Client: The target is an HPt domain-containing protein from Bacteroidota: MQQEFKHVDISFLKNMTSDDPLIMSEIIQLFKMEVPKYLHDIYLHLNSKNWNELSAAAHKAKSSFALMGINESVSNLKDLEIKSKNQIEIETFTSLVQNIERVYHEAMKELEPLI

The starting antibody Fv, numbered sequentially along each chain, is: VH: EVQLVQSGPELKKPGASVKVSCKASGYTFTGTIMNWVRQAPGQGLEWMGWIFMSFGLLTYADDFKGRFVFSLDTSVSTAYLQISSLKAEDTAVYYCERMTPESNWGQGTLVTVSS VL: DIQVTQSPSSLSASVGDRVTITCITSTDIKKVLNWYQQKPGKVPKLLISGASNLNPGVPSRFSGSGSGTDFTLTISSLQPEDVATYYCLQLYKEPWTFGQGTKVEIK

Co-folded model of the target and the binder:
Amino acid sequence: MQQEFKHVDISFLKNMTSDDPLIMSEIIQLFKMEVPKYLHDIYLHLNSKNWNELSAAAHKAKSSFALMGINESVSNLKDLEIKSKNQIEIETFTSLVQNIERVYHEAMKELEPLI
Amino acid sequence: EVQLVQSGPELKKPGASVKVSCKASGYTFTGTIMNWVRQAPGQGLEWMGWIFMSFGLLTYADDFKGRFVFSLDTSVSTAYLQISSLKAEDTAVYYCERMTPESNWGQGTLVTVSS
Amino acid sequence: DIQVTQSPSSLSASVGDRVTITCITSTDIKKVLNWYQQKPGKVPKLLISGASNLNPGVPSRFSGSGSGTDFTLTISSLQPEDVATYYCLQLYKEPWTFGQGTKVEIK
Repeated sequence: MQQEFKHVDISFLKNMTSDDPLIMSEIIQLFKMEVPKYLHDIYLHLNSKNWNELSAAAHKAKSSFALMGINESVSNLKDLEIKSKNQIEIETFTSLVQNIERVYHEAMKELEPLI
Repeated sequence: EVQLVQSGPELKKPGASVKVSCKASGYTFTGTIMNWVRQAPGQGLEWMGWIFMSFGLLTYADDFKGRFVFSLDTSVSTAYLQISSLKAEDTAVYYCERMTPESNWGQGTLVTVSS
Repeated sequence: DIQVTQSPSSLSASVGDRVTITCITSTDIKKVLNWYQQKPGKVPKLLISGASNLNPGVPSRFSGSGSGTDFTLTISSLQPEDVATYYCLQLYKEPWTFGQGTKVEIK
């Protein structure tokens, strides 16, 4: 199989699951089910300018992306969490959140063959 | 500029169905929470539910579970509201609203249900 | 469900008057509340998000305040173009709920 993993740290994911394909499939399916709910909450609080709630939503989403080894998104979610809590660089939040969503979709294309 | 263009007014008999469209232009579907809001003649605004466009995740307010169905066609950037088994009390203007920091509303679709 | 009580249901004021509209929620919603303006025959328009954040292009005579359960929309100097019905919306917990609206008219 010639799957390219641009966003997912596949070595990390294989290590975390002991390269067990059933465990890997279950973790990917959990990620696929939960992240859309986290992104909804992130967009809700971004759009309604509720910065403390946005920070909490970003915090919740980090662990799901970290479990999949998507380190780019973990860094962006940490950045969003800190900046929204401190209400700094607010003008960057929309593009930051849009990038997190884009990486989710691209990562799912990488992960779909492993389900 | 983002625009939401809704389908034209509808005159229906009780028991019929109607499908209201809400076409988005000038943006991508990513990150869009689309609300549906009802306003009966001379009455206030009533939240019907939302659809999270890029994922198809949705919620209905309790009064709108059953006969009211939200759907998407991402290929034409269009959200739909379908109402089945129309009743006289369904007579209202139906709005779609794109939940962004600036908020965008469709122009509304008058649905009239009369014998 | 979170109840939202908006008051007054209507008011009539003179140009230049200070106008205050309140929304009270049945439970703590932090600051997760929007204010909308609907002019006669027009679509609703977002004025304020997050209880106090003025939407771009909204005149500075509009302001919002409050957190928890008590929220206020203020028009510091009422203008003829402010004739509209005003709605608050709590979006803290589903189902999201609008207040019943406040109709503002000029004497």

Consultant: All structures and effects on binding here are computed predictions, not measurements.

Client: What does heavy-chain T30H+F55Y do?

Consultant: Thr30 has no steady contact, while Phe55 lies against target Pro36, Leu39, Tyr104 and His105. The pair is predicted to be neutral, so the parent sequence stays. His30 grazes target Glu101, and Tyr55 adds hydrogen bonds to Glu101 and His105. Heavy-chain Ser54 loses its own bond to Glu101, perhaps offsetting the gain.

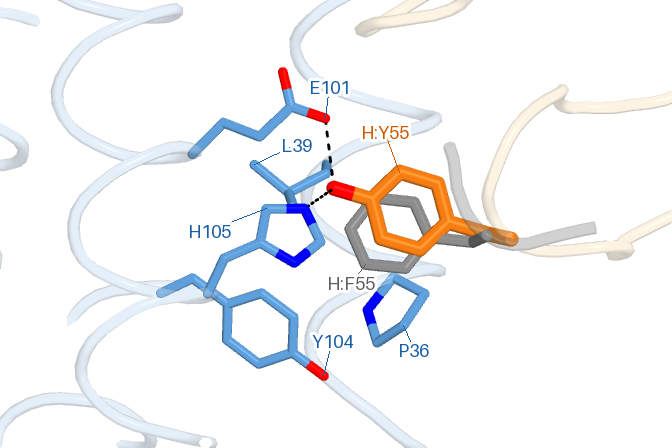
Heavy-chain F55Y near target Glu101 and His105, with the old side chain gray, the new one orange and target residues blue. These views use one predicted model apiece and draw its polar contacts as dashes; only those that persist from model to model count as bonds in the text.

Client: And heavy-chain F29S+F55Y with light-chain N53I+W96F?

Consultant: Phe29 makes no steady contact, and Phe55 sits as before. Asn53 meets target Lys49, and Trp96 meets Leu44. This design is predicted to be beneficial and becomes the parent sequence. Tyr55 forms the same two bonds, Ile53 and Phe96 keep their predecessors' partners, and Ser29 stays off the target. Heavy-chain Met99 gains packing on target Asn47, and light-chain Ser49 on Lys49. Better packing may help, but no single change can take the credit.

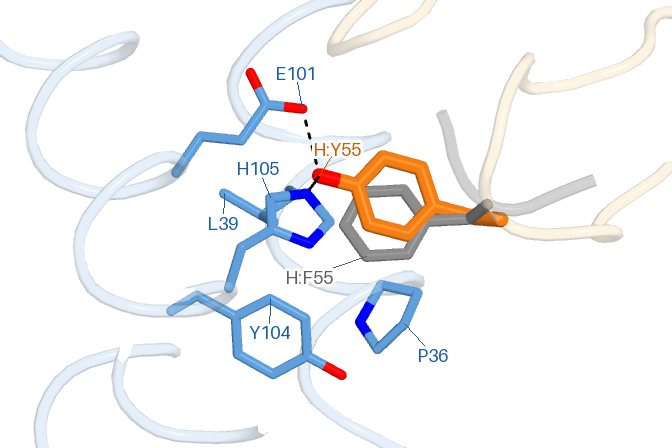
Heavy-chain F55Y among target Pro36, Leu39, Glu101, Tyr104 and His105.

Client: What about heavy-chain G31A+P101S?

Consultant: The Gly31 backbone hydrogen-bonds to target Glu101, and Pro101 in CDR-H3 rests on Asn47. The changes are predicted to be deleterious. Ala31 touches target Tyr43 but lacks the backbone bond, and Ser101 only brushes Asn47 and Lys49. Glycine's flexibility and proline's rigidity may each help shape their loops.

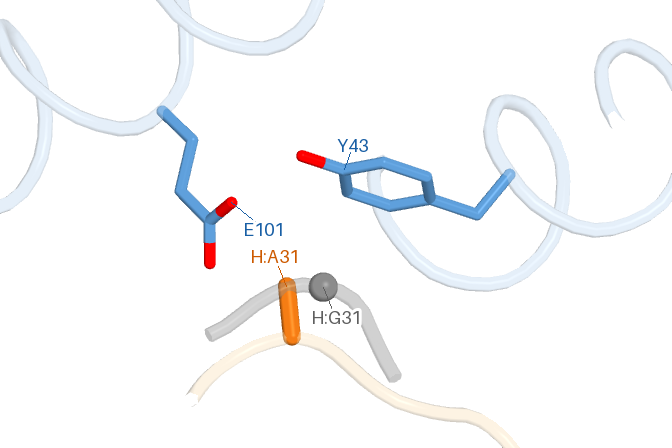
Heavy-chain G31A beside target Tyr43 and Glu101.

Client: How does heavy-chain I33L with light-chain V32I fare?

Consultant: Ile33 contacts target His40, Tyr43 and Leu44, while Val32 contacts Asn50 and Glu53. The prediction is strongly deleterious. Ile32 keeps both partners, but Leu33 loses His40, and light-chain Ser49 slips off target Ser48. Even similar hydrophobic side chains differ in shape, which may matter in a tight fit.

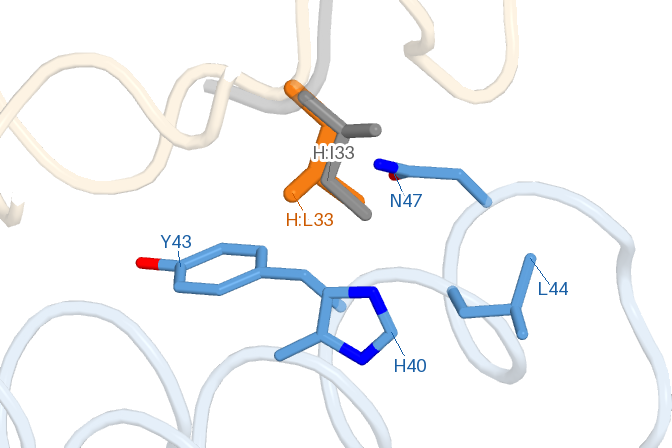
Heavy-chain I33L with target His40, Tyr43, Leu44 and Asn47.

Client: And heavy-chain G31P+F52Y?

Consultant: Gly31 supplies that backbone bond, and Phe52 in CDR-H2 nestles against target Leu39, His40 and Tyr43. This pair is predicted to be strongly deleterious, with no reliable binding arrangement. Proline may distort the loop, or the added hydroxyl may crowd the patch.

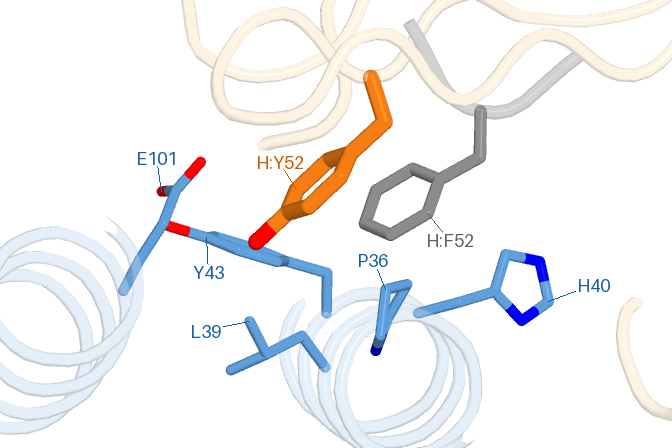
Heavy-chain F52Y near target Leu39, His40 and Tyr43.

Client: What of heavy-chain S54V with light-chain E94D?

Consultant: Ser54 now has no steady partner, and Glu94 only skims target His40. The design is predicted to be beneficial and is carried forward. Val54 lightly touches target His105, while Asp94 has no steady contact. Such marginal contacts do not explain the gain.

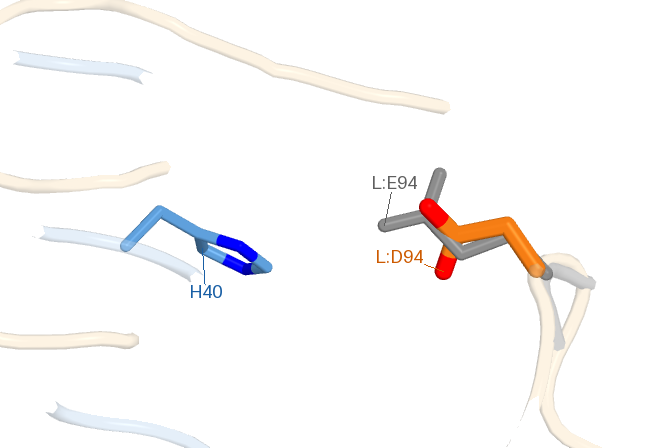
Light-chain E94D near target His40.

Client: What happens with heavy-chain T30Y+T32Y?

Consultant: In this parent sequence Thr30 touches target Gln98, and Thr32 has no steady contact. Together the changes are predicted to be beneficial, giving a new parent sequence. Tyr30 spans target Gln98 and Glu101, plausibly because its ring covers more surface. Tyr32 stays off the target, though it could contribute indirectly.

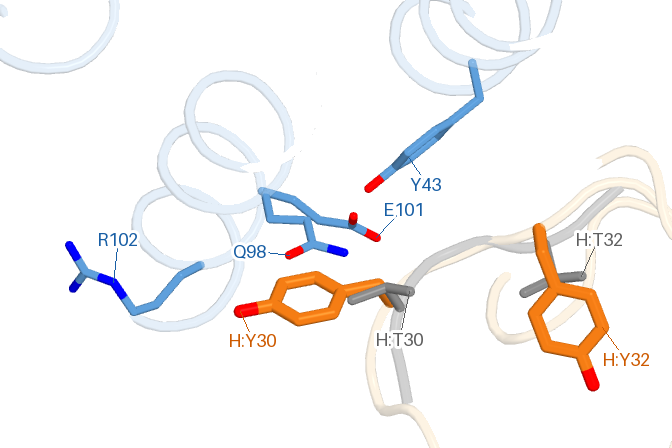
Heavy-chain T30Y+T32Y near target Tyr43, Gln98, Glu101 and Arg102.

Client: And heavy-chain Y30S with light-chain S49G?

Consultant: Tyr30 covers target Gln98 and Glu101, and framework Ser49 meets Ser48 and Lys49. A deleterious effect is predicted. Ser30 and Gly49 make only glancing contacts, so the smaller residues probably leave both sites underpacked.

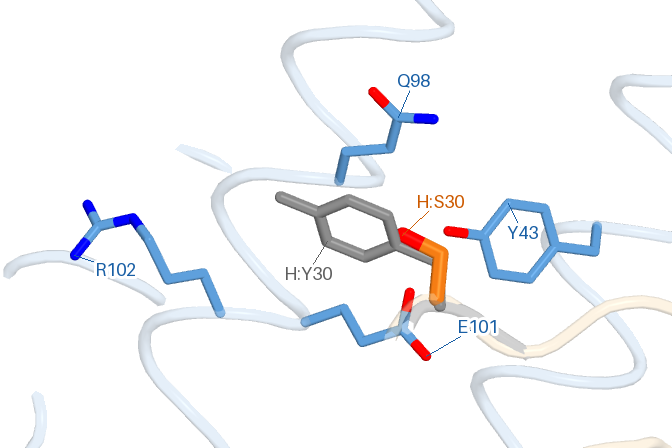
Heavy-chain Y30S near target Tyr43, Gln98 and Glu101.

Client: How about heavy-chain F52W with light-chain L54Y?

Consultant: Phe52 occupies the target's Leu39, His40 and Tyr43 patch, while Leu54 grazes Lys49. The combination is predicted to be strongly deleterious. No dependable complex emerges. Tryptophan may not fit the patch, though the light-chain change could also be responsible.

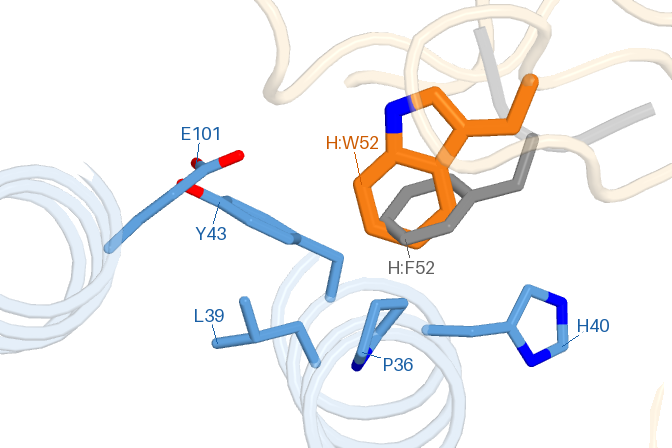
Heavy-chain F52W near target Leu39, His40 and Tyr43.

Client: What does heavy-chain M99S with light-chain N55W do?

Consultant: Met99 rests on target Leu44 and bonds to Asn47 through its backbone, and Asn55 just reaches Lys49. This design is predicted to be deleterious. Ser99 keeps the bond but loses Leu44, and heavy-chain Leu57 leaves target Pro36. Trp55 gains packing on Lys49, which apparently cannot replace the lost hydrophobic contacts.

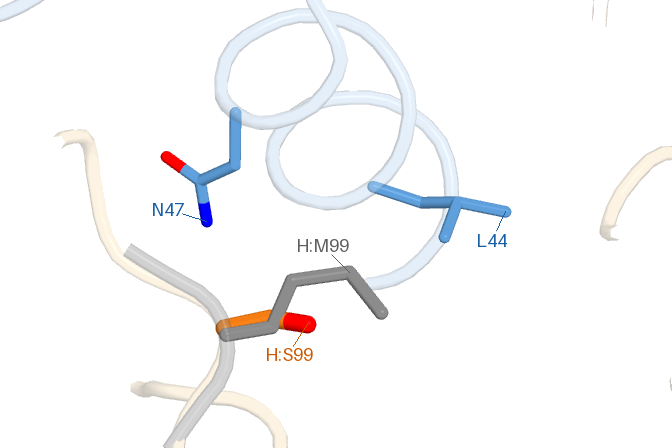
Heavy-chain M99S beside target Leu44 and Asn47.

Client: And heavy-chain Y30T with light-chain V32N?

Consultant: Tyr30 lies over target Gln98 and Glu101, and Val32 against Asn50 and Glu53. Predicted binding suffers a strongly deleterious effect. Asn32 hydrogen-bonds to both of valine's partners, but Thr30 loses Gln98 and light-chain Lys30 loses target Glu53. Polar groups must shed water to pair, so the new bonds may repay little.

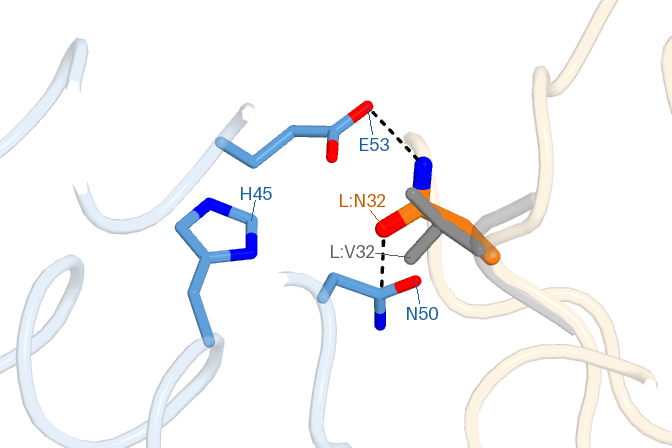
Light-chain V32N with target His45, Asn50 and Glu53.

Client: What about heavy-chain Y55H with light-chain G50L?

Consultant: Tyr55 bonds to target Glu101 and His105, and Gly50 pairs backbone to backbone with Ser48. These changes are predicted to be strongly deleterious, leaving the placement uncertain. Histidine lacks tyrosine's reach, and leucine may obstruct the close backbone approach.

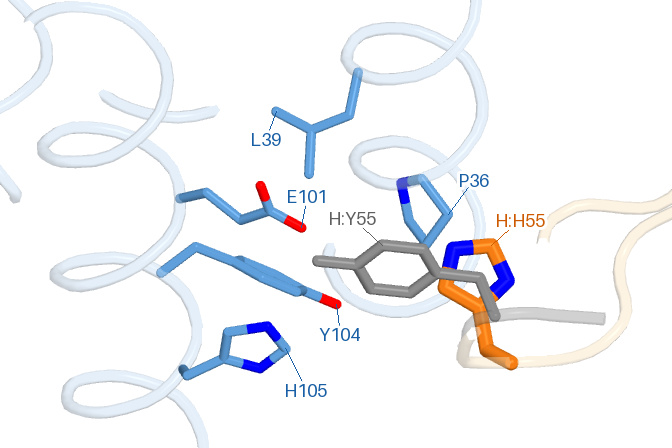
Heavy-chain Y55H laid onto the parent sequence's pose, near target Glu101 and His105.

Client: And heavy-chain Y30T+F52H?

Consultant: Tyr30 contacts target Gln98 and Glu101, and Phe52 contacts Leu39, His40 and Tyr43. The prediction is strongly deleterious, without a trustworthy pose. A polar ring may suit that largely hydrophobic patch poorly, and threonine offers less surface than tyrosine.

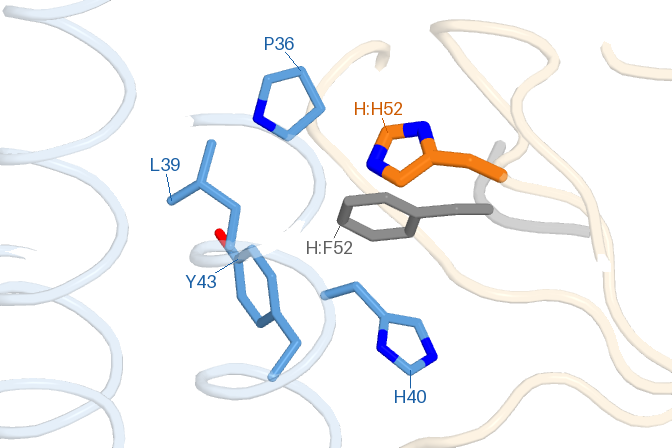
Heavy-chain F52H laid onto the parent sequence's pose, near target Leu39, His40 and Tyr43.

Client: How does heavy-chain Y30N+W50H fare?

Consultant: Tyr30 has the same partners, and Trp50 leans on target His40. The pair is predicted to be deleterious. Asn30 bonds to target Glu101 and His50 to His40, but light-chain Lys30 and Val32 both lose target Glu53. Broad aromatic contacts may seat the antibody better than these bonds do.

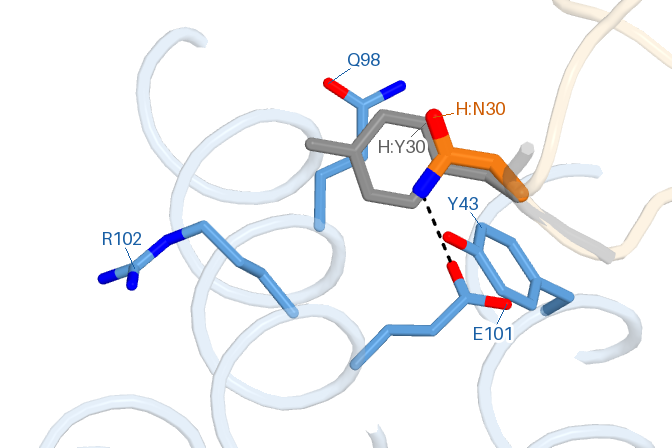
Heavy-chain Y30N near target Gln98 and Glu101.

Client: What of heavy-chain F52Y+Y55T?

Consultant: Both rings touch target Leu39, with Phe52 also on His40 and Tyr43, and Tyr55 on Pro36, Glu101 and His105. Replacing them is predicted to be strongly deleterious. No pose is convincing. Threonine is probably too short for tyrosine's bonds, and the hydroxyl at 52 may again be unwelcome.

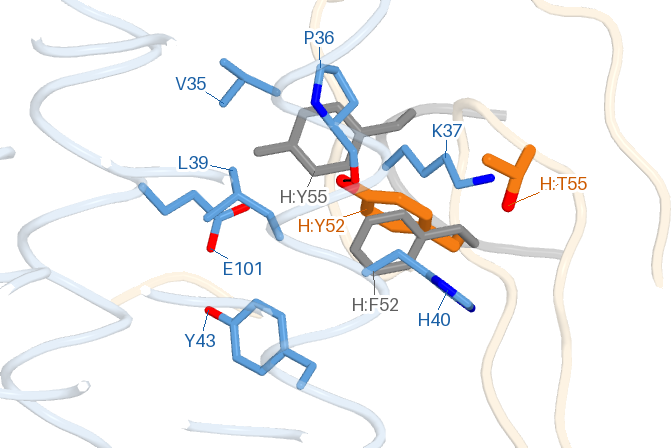
Heavy-chain F52Y+Y55T near target Pro36, Leu39, His40, Tyr43 and Glu101.

Client: And heavy-chain G31V+F52T+P101S with light-chain P56A?

Consultant: Gly31 bonds to target Glu101, Phe52 fills its patch, Pro101 meets Asn47, and Pro56 brushes Lys49. A strongly deleterious result is predicted, with no reliable complex. Lost ring packing and altered loop shapes are both plausible causes.

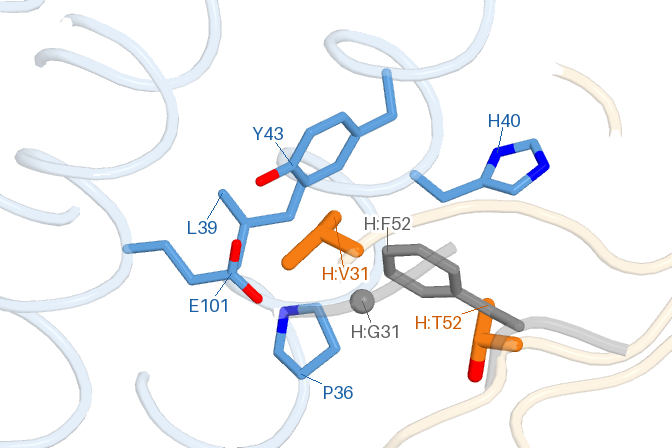
Heavy-chain G31V+F52T laid onto the parent sequence's pose, near target Leu39, His40, Tyr43 and Glu101.

Client: What about heavy-chain Y30F+I33K with light-chain I53V+F96W?

Consultant: Tyr30 meets target Gln98 and Glu101, Ile33 meets His40 and Leu44, Ile53 meets Lys49, and Phe96 meets Leu44. The set is predicted to be strongly deleterious, and its placement is unresolved. Burying lysine's charge beside Leu44 is a likely cost, though it is not tested alone.

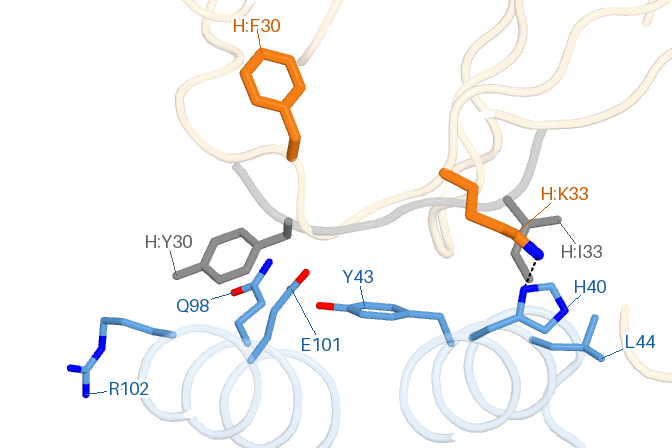
Heavy-chain I33K+Y30F near target His40, Leu44, Gln98 and Glu101.

Client: Which design is best overall?

Consultant: It carries heavy-chain F29S+T30Y+T32Y+S54V+F55Y and light-chain N53I+E94D+W96F. Its modelled interface is confident, and it is predicted to bind far better than the start: VH: EVQLVQSGPELKKPGASVKVSCKASGYTSYGYIMNWVRQAPGQGLEWMGWIFMVYGLLTYADDFKGRFVFSLDTSVSTAYLQISSLKAEDTAVYYCERMTPESNWGQGTLVTVSS VL: DIQVTQSPSSLSASVGDRVTITCITSTDIKKVLNWYQQKPGKVPKLLISGASILNPGVPSRFSGSGSGTDFTLTISSLQPEDVATYYCLQLYKDPFTFGQGTKVEIK

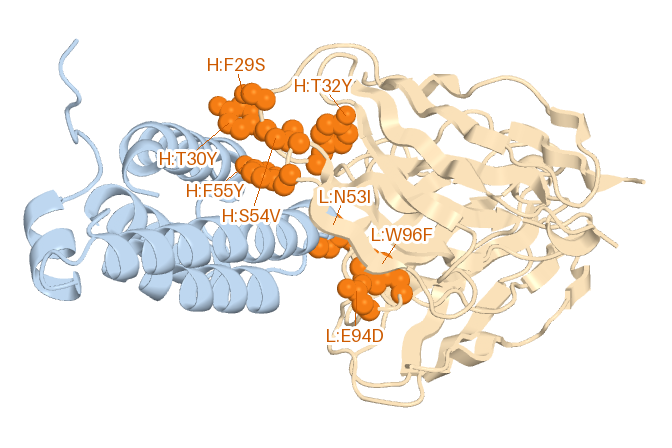
The final complex, with the target pale blue, the binder pale orange and changed side chains as orange spheres.

Client: So what does this target want from a binder?

Consultant: The predictions favor hydrophobic packing along the target helix from Pro36 to Leu44, supplied by heavy-chain Ile33, Trp50, Phe52, Leu57 and Met99 and light-chain Phe96. Around target Glu101, they favor tyrosines at heavy-chain 30 and 55, the first for packing and the second also for hydrogen bonds. Glycines at heavy-chain 31 and light-chain 50 make backbone bonds, and heavy-chain Pro101 covers target Asn47. Light-chain Lys30, Val32, Ser49 and Ile53 hold the target stretch from Ser48 to Glu53.

The predictions argue against replacing heavy-chain Phe52, since every design that does so loses a reliable pose. They also disfavor enlarging those glycines, putting charge beside target Leu44, or trading packing for small polar side chains. Because the changes always come in groups, each single-position preference remains an inference.